Engineer: The target is the DUF1659 domain-containing protein from Peptostreptococcaceae.

Target sequence: MAILSVKNLSSIKLKLNYGVDLNGKAVVKSKTFPNVKADATDDSIFEVANALVKLQEHSLVDVIRVDNTSLSA

Starting nanobody, numbered sequentially along the chain: QVQLVESGGGLVQAGGSLRLSCAASGRDFTLKAMGWFRQAPGKEREFVAVVVVSVGITDYAHSVKGRFTISRDNAKNTVYLQMNSLKPEDTAVYYCAVLVYSEYTGDQNYWGQGTQVTVSS

A model of the two together, with the target as the first chain:
């Protein structure tokens, strides 16, 4: 019996620098954007991440692609 | 050069709705993102919503999530902000902002003149 593999929608997780708190410690917050096409290229995902943050004027700490694949028999 | 024309502001009672629009015009530019910011008297300007033009991914400030919806007209360079369940705390001048690419300037932000939204009790 063959195992079926189905690629579901991906998501993008961004880590953003919101500046420093009262103690001088960096404030880093995460945002997750679902419903990204599974076949989206890493280049296009990075471009989208930059567009999201450039207008908001936060610095980008990290861009994480999260893929989801269902396996069944 | 990019020109932004905002409209749709006004006076509304709490619980009501308004729809803001912003049209971007000009030559030799590519829109990359469009968004809305707001500034209440005595406060810093704050982010409200953004949409990435190429893919339609959106983001919202926590304070408006679930009540405001950003959208675009595919046939025009126009962004909308549908504001539902308005609260007196939403009273502010609302600014349209765009991220634009041009071969002469690279990536550049442009800002509208602002439109007043007043939510009364």
């Amino acid at each position: 019996m063959a195992i079926l593999s189905v690629k579901n929608l991906s998501s993008i997780k961004l880590k953003l620098n919101y500046g420093v708190d009262l103690n001088g410690k960096a404030v880093v917050k995460s945002k997750t954007f679902p419903n990204v096409k599974a076949d989206a290229t890493d280049d296009s995902i990075f471009e989208v991440a930059n567009a999201l943050v450039k207008l908001q004027e936060h610095s980008l700490v990290d861009v994480i692609r999260v893929d989801n694949t269902s396996l069944s028999a | 050069q990019v020109q932004l024309v905002e409209s749709g502001g006004g006076l509304v009672q709490a619980g009501g709705s308004l729809r803001l629009s912003c049209a971007a015009s000009g030559r030799d530019f590519t829109l990359k993102a469009m968004g809305w910011f707001r500034q209440a008297p005595g406060k810093e300007r704050e982010f409200v919503a953004v949409v990435v033009v190429s893919v339609g991914i959106t983001d919202y400030a926590h304070s408006v999530k679930g009540r405001f919806t950003i959208s675009r007209d595919n046939a025009k360079n126009t962004v909308y902000l549908q504001m539902n369940s308005l609260k007196p705390e939403d009273t502010a001048v609302y600014y349209c902002a765009v991220l634009v690419y041009s071969e002469y300037t690279g990536d550049q932000n442009y800002w509208g003149q602002g439109t007043q939204v007043t939510v009364s009790s």

Analyst: All structures and binding effects here are computed, not measured.

Engineer: The first mutant is I57V, in the binder's CDR2, where the isoleucine rests against target F33 and L52. What happens?

Analyst: It ranks about the same, so the parent, our best design so far, stays. Valine keeps F33 and trades L52 for V48. A slightly smaller hydrophobic side chain seems to serve equally well.

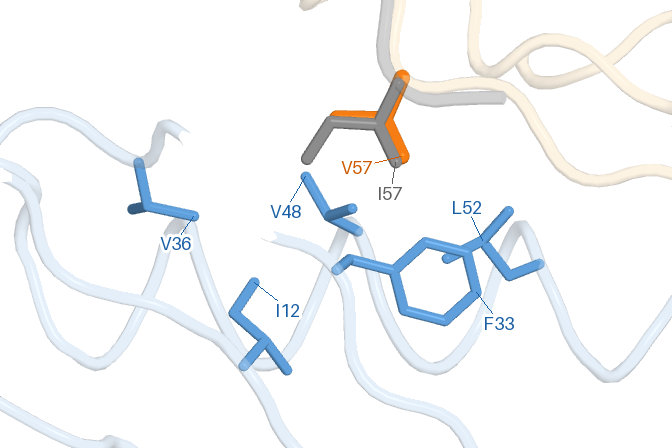
I57V near target F33, V48 and L52, with the old side chain gray, the new one orange and target residues blue. The close-ups each come from a single predicted structure, whose polar contacts are dashed; the discussion ignores those that don't recur across predictions.

Engineer: What about A33S in CDR1 with V55M in CDR2? The alanine touches target L55, and the valine touches V48.

Analyst: This pair is more likely to bind, by the model, and becomes the parent. Binder S33 sits against target A51 and hydrogen-bonds to its backbone, while the longer methionine reaches along the target helix to S44, I45 and V48. Either mutation could be responsible.

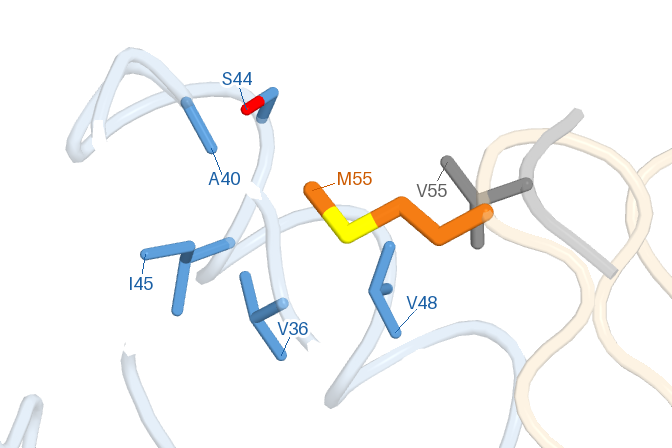
V55M beside target S44, I45 and V48.

Engineer: In CDR3, N109 hydrogen-bonds to the backbone of target K54. How does N109D do?

Analyst: It ranks far lower, with no reliable placement on the target. Aspartate cannot donate a hydrogen bond as the amide does, and it brings negative charge near target E57. The charge may be the greater problem.

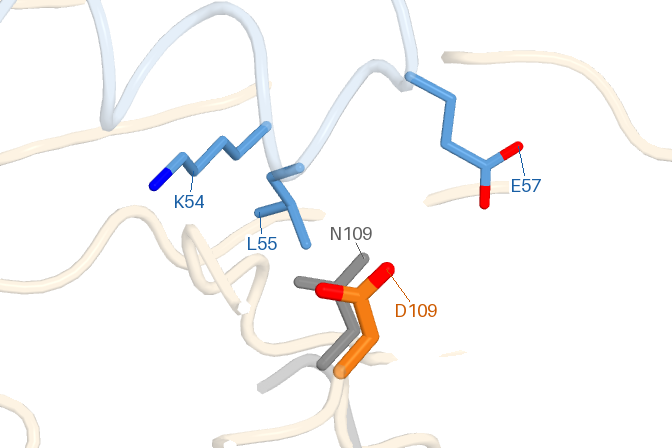
N109D overlaid on the parent's pose, near target K54, L55 and E57.

Engineer: Back to binder I57, which starts out against target F33 and L52. And I57T?

Analyst: The modelled interface deteriorates sharply, leaving no dependable pose. Threonine is shaped much like the tolerated valine, so the likely cost is putting a hydroxyl into a hydrophobic patch.

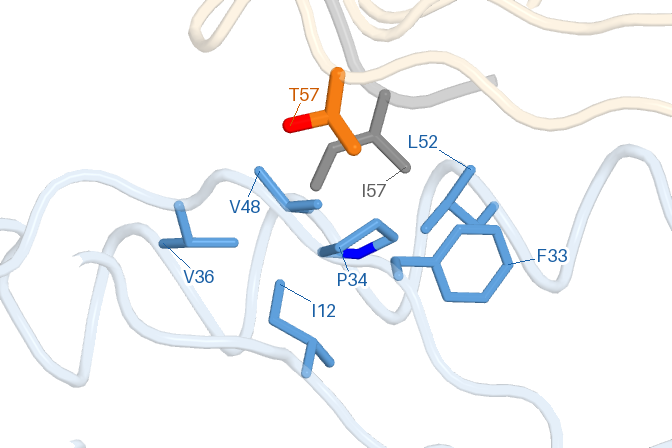
I57T among target F33, V48 and L52.

Engineer: Next are L99V and D107G in CDR3. The leucine contacts target A51 and K54, and the aspartate forms a salt bridge with K54.

Analyst: Together they are expected to hurt, and the binder's position becomes uncertain. Valine has less reach and glycine cannot form the salt bridge, but this mutant doesn't separate those effects.

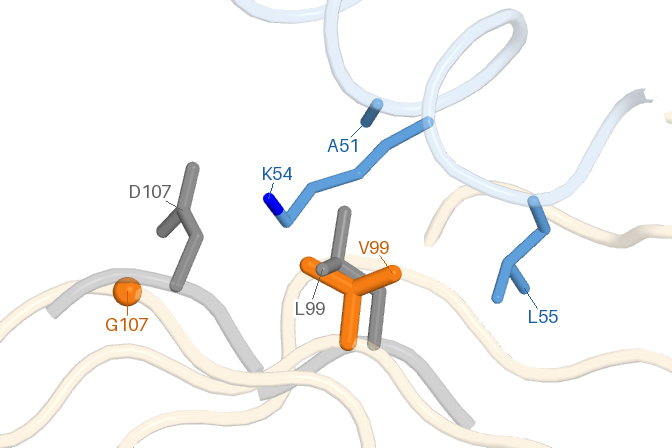
L99V and D107G near target A51, K54 and L55.

Engineer: Now S33W, G35Q, V52N and T58M together. Binder S33 bonds to target A51, and V52 nestles against V48, A51 and L52. G35 only grazes target L55, as T58 does F33.

Analyst: The mutant is much less likely to bind, by the model, and has no settled pose. Tryptophan or glutamine may crowd the interface, and asparagine puts a polar group against hydrophobic residues. No single mutation can be blamed.

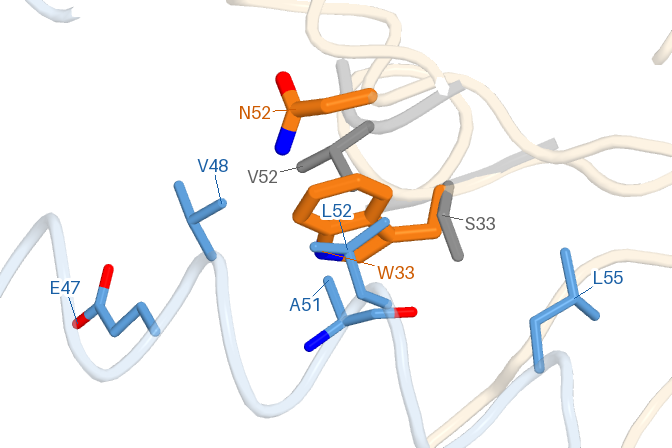
S33W and V52N overlaid on the parent's pose, facing target V48, A51 and L52.

Engineer: What does G35L do by itself? That CDR1 glycine just brushes target L55.

Analyst: It ranks far below the parent, and no convincing complex emerges. Glycine probably leaves room for target L55, so even a hydrophobic side chain can be an obstacle here.

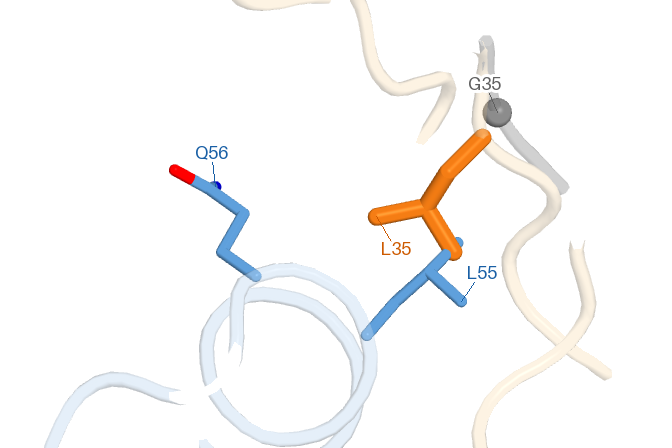
G35L overlaid on the parent's pose, by target L55 and Q56.

Engineer: And L99F, replacing the leucine that lies against target A51 and K54?

Analyst: The modelled interface improves, and L99F is carried forward. The ring covers A51, K54 and also L55. The salt bridge from binder D107 to K54 disappears, which suggests that broader nonpolar contact is worth more here.

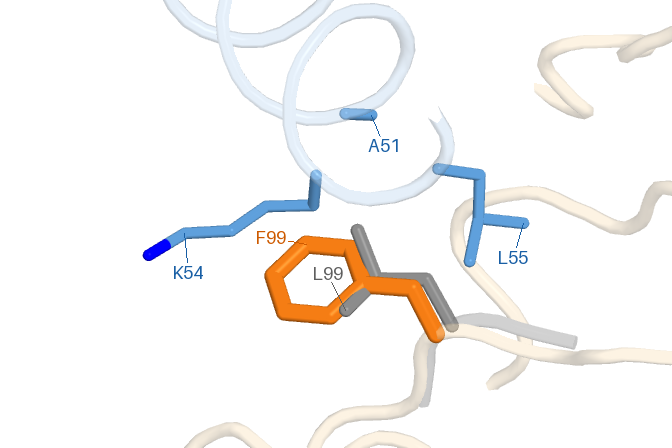
L99F against target A51, K54 and L55.

Engineer: Binder D59, in CDR2, touches target K31 and F33, with a salt bridge to K31 and a hydrogen bond to Q56. What about D59V?

Analyst: That is expected to hurt badly, and the model cannot place the binder with confidence. Valine can make neither polar interaction, so those probably help anchor this part of the interface.

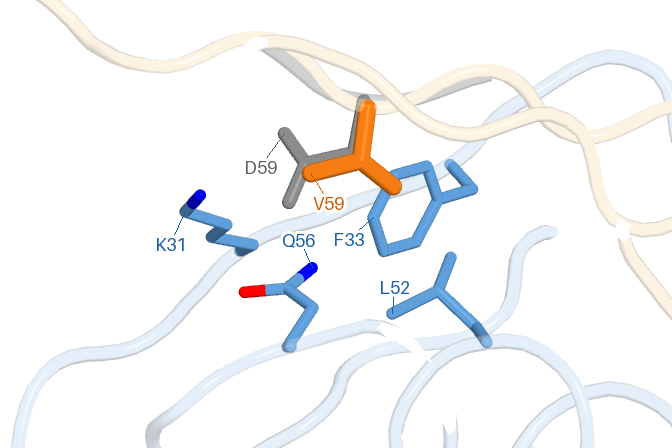
D59V overlaid on the parent's pose, near target K31, F33 and Q56.

Engineer: Take V50T, V52I, S54T and F99I. Binder V50 meets target L55, V52 meets V48, A51 and L52, S54 skims V48, and F99 covers A51, K54 and L55.

Analyst: The set ranks much lower, without a trustworthy pose. Added polarity at 50, extra bulk at 52 or losing the ring at 99 could each contribute. Conservative-looking swaps may add up.

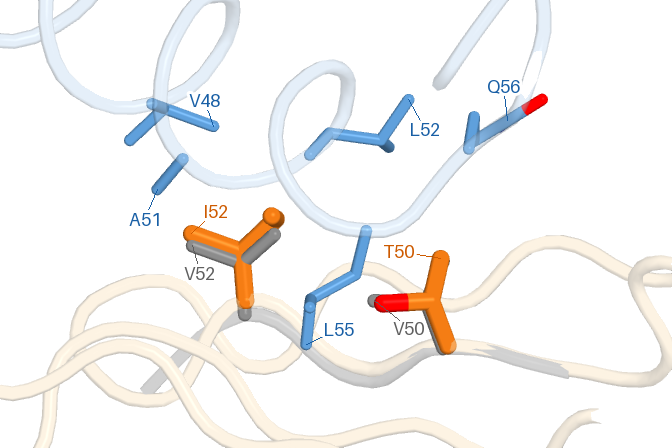
V52I and V50T overlaid on the parent's pose, beside target V48, L52 and L55.

Engineer: How about S54L in CDR2 with E103R in CDR3? The serine hardly reaches target V48, and the glutamate has no consistent contact.

Analyst: By the model, this mutant is far less likely to bind, and its placement is unresolved. The parent's contacts don't explain why, since neither old residue does much at the interface.

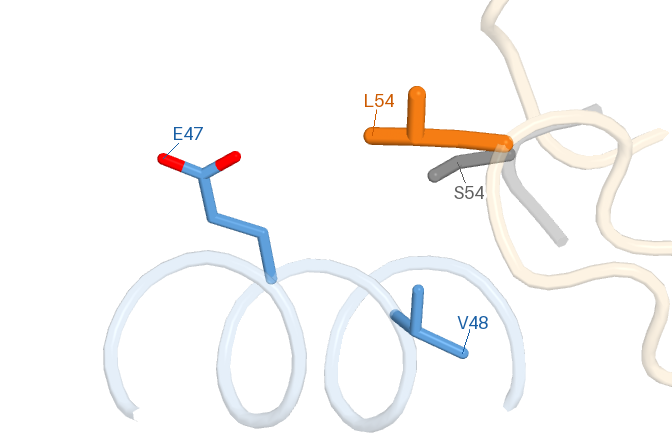
S54L overlaid on the parent's pose, near target E47 and V48.

Engineer: Suppose S54L and E103R come with Q108T and N109T. Binder Q108 makes no lasting contact, while N109 has its hydrogen bond to the backbone of target K54.

Analyst: This one ranks higher, and all four mutations enter the parent. Binder L54 lies against target S44, E47 and V48, plausibly extending the grip on the helix. R103 and T108 make no stable contact, and T109 only brushes K54 and L55, so that hydrogen bond is dispensable in this setting. Adding the threonines reverses the previous outcome, though the contacts don't show how.

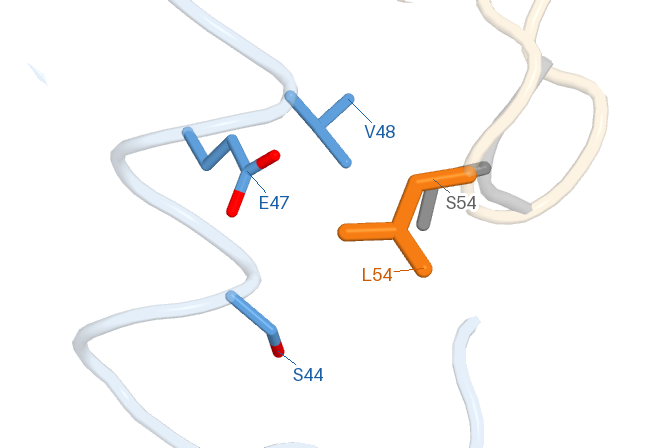
S54L alongside target S44, E47 and V48.

Engineer: Binder F99 still spans target A51, K54 and L55. What does F99Q do?

Analyst: The modelled interface deteriorates greatly. Glutamine keeps K54 and L55 but loses A51. Elsewhere, binder S33 loses its contact and hydrogen bond with A51, and binder F47 leaves target L55, although I57 gains L52. The ring seems to help seat its neighbors too.

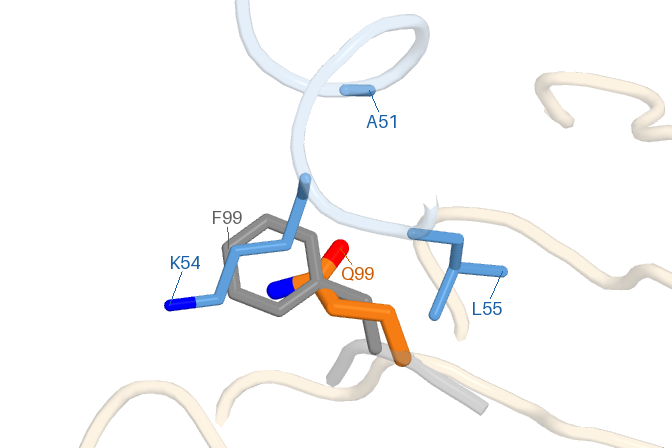
F99Q near target A51, K54 and L55.

Engineer: Next come S33A, L54S, M55T and F99T. Binder S33 bonds to target A51, L54 touches S44, E47 and V48, M55 touches V36, S44, I45 and V48, and F99 covers A51, K54 and L55.

Analyst: They are expected to hurt severely, and no clear pose remains. Every side chain shrinks and the serine's hydroxyl goes, so the binder probably loses its hold all along the helix. The individual costs are unknown.

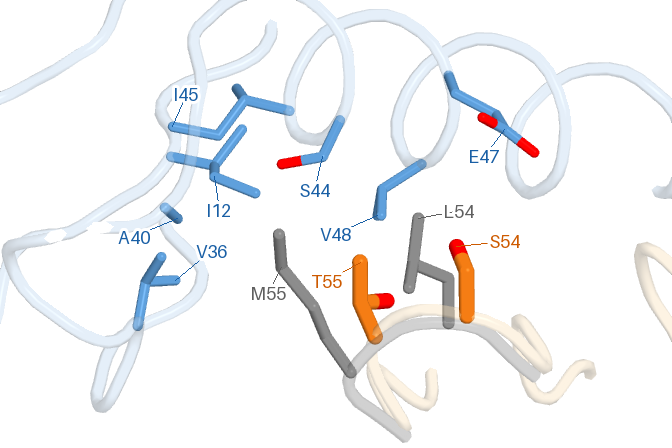
M55T and L54S overlaid on the parent's pose, near target S44, I45, E47 and V48.

Engineer: And F99E, in place of that same ring over target A51, K54 and L55?

Analyst: It ranks far lower. Glutamate touches only K54, with no salt bridge predicted. As with glutamine, binder S33 loses A51 and F47 loses L55, while I57 gains L52. A nearby lysine apparently doesn't make this a site for an acid, and nonpolar surface seems to matter more.

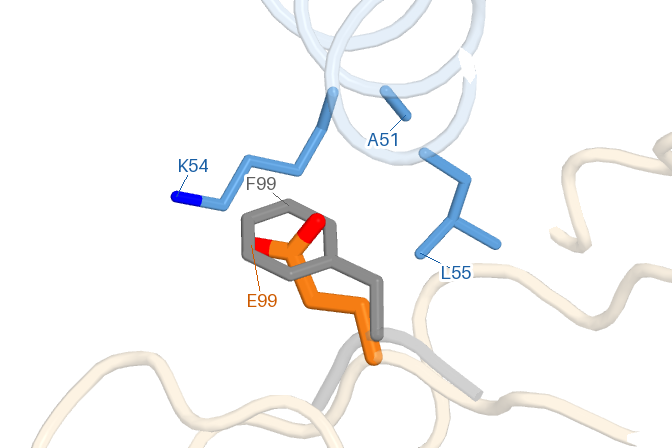
F99E near target A51, K54 and L55.

Engineer: Consider G35L, V52D, I57V and F99L. Binder G35 grazes target L55, V52 contacts V48, A51 and L52, I57 now contacts F33 and V48, and F99 is over A51, K54 and L55.

Analyst: Binding is much less likely, by the model, which finds no firm pose. G35L was damaging alone in an earlier parent and may be enough. V52D could add to it by burying a charge against hydrophobic residues.

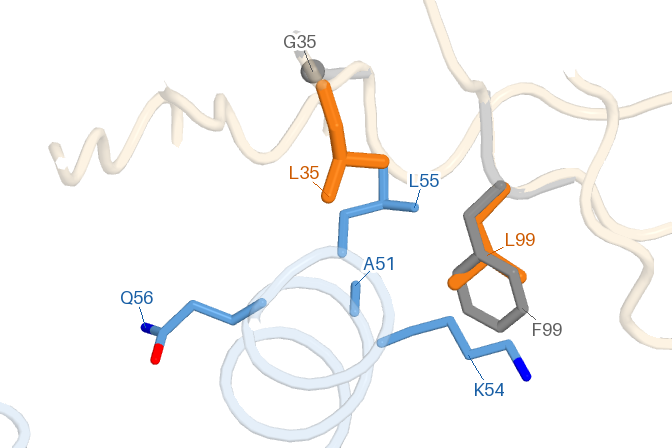
F99L and G35L overlaid on the parent's pose, near target A51, K54, L55 and Q56.

Engineer: What of the reversions L54S and T109N? The leucine lies on target S44, E47 and V48, and the threonine lightly touches K54 and L55.

Analyst: The mutant ranks lower, so the parent stands. N109 regains its hydrogen bond to the target K54 backbone, but binder S54 scarcely reaches V48. The bond may not repay the lost packing, although the two mutations aren't separated.

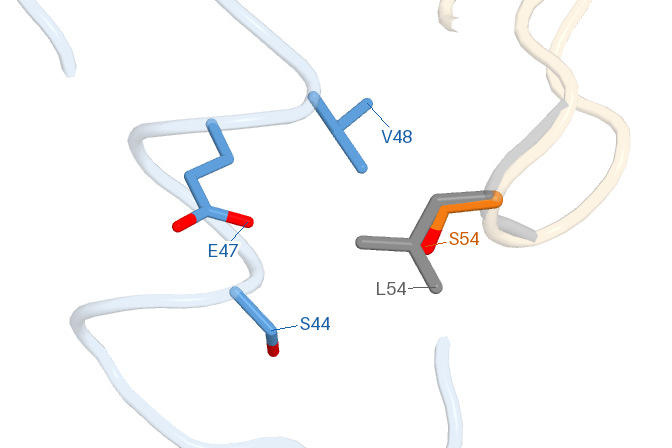
L54S beside target S44, E47 and V48.

Engineer: Which design is best overall?

Analyst: The one carrying A33S, S54L, V55M, L99F, E103R, Q108T and N109T. It ranks far higher than the start and has a confidently predicted interface.

Final sequence: QVQLVESGGGLVQAGGSLRLSCAASGRDFTLKSMGWFRQAPGKEREFVAVVVVLMGITDYAHSVKGRFTISRDNAKNTVYLQMNSLKPEDTAVYYCAVFVYSRYTGDTTYWGQGTQVTVSS

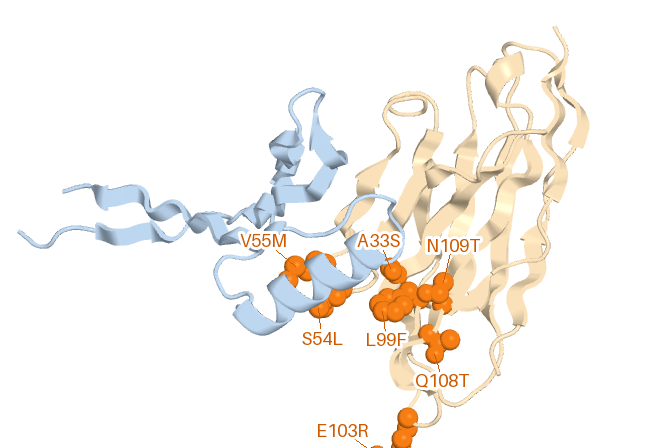
The whole final complex, with the target pale blue, the binder pale orange and side chains that differ from the start as orange spheres.

Engineer: So what does this target want from a binder?

Analyst: The predictions favor hydrophobic coverage of the target stretch from S44 to L55. Binder V52 sits on V48, A51 and L52, with L54 and M55 extending toward S44, though their individual benefits aren't isolated. Position 99 does best with an aromatic ring over A51, K54 and L55. Position 57 takes isoleucine or valine against target F33, and binder V50 and framework F37 and F47 surround target L55.

The favored polar contacts are specific: an aspartate at binder 59 for target K31 and Q56, and possibly a small hydrogen-bonding residue at 33 for the A51 backbone. The predictions argue against bulk at 35, polar side chains at 57 or 99, losing the acid at 59, and adding one at 109.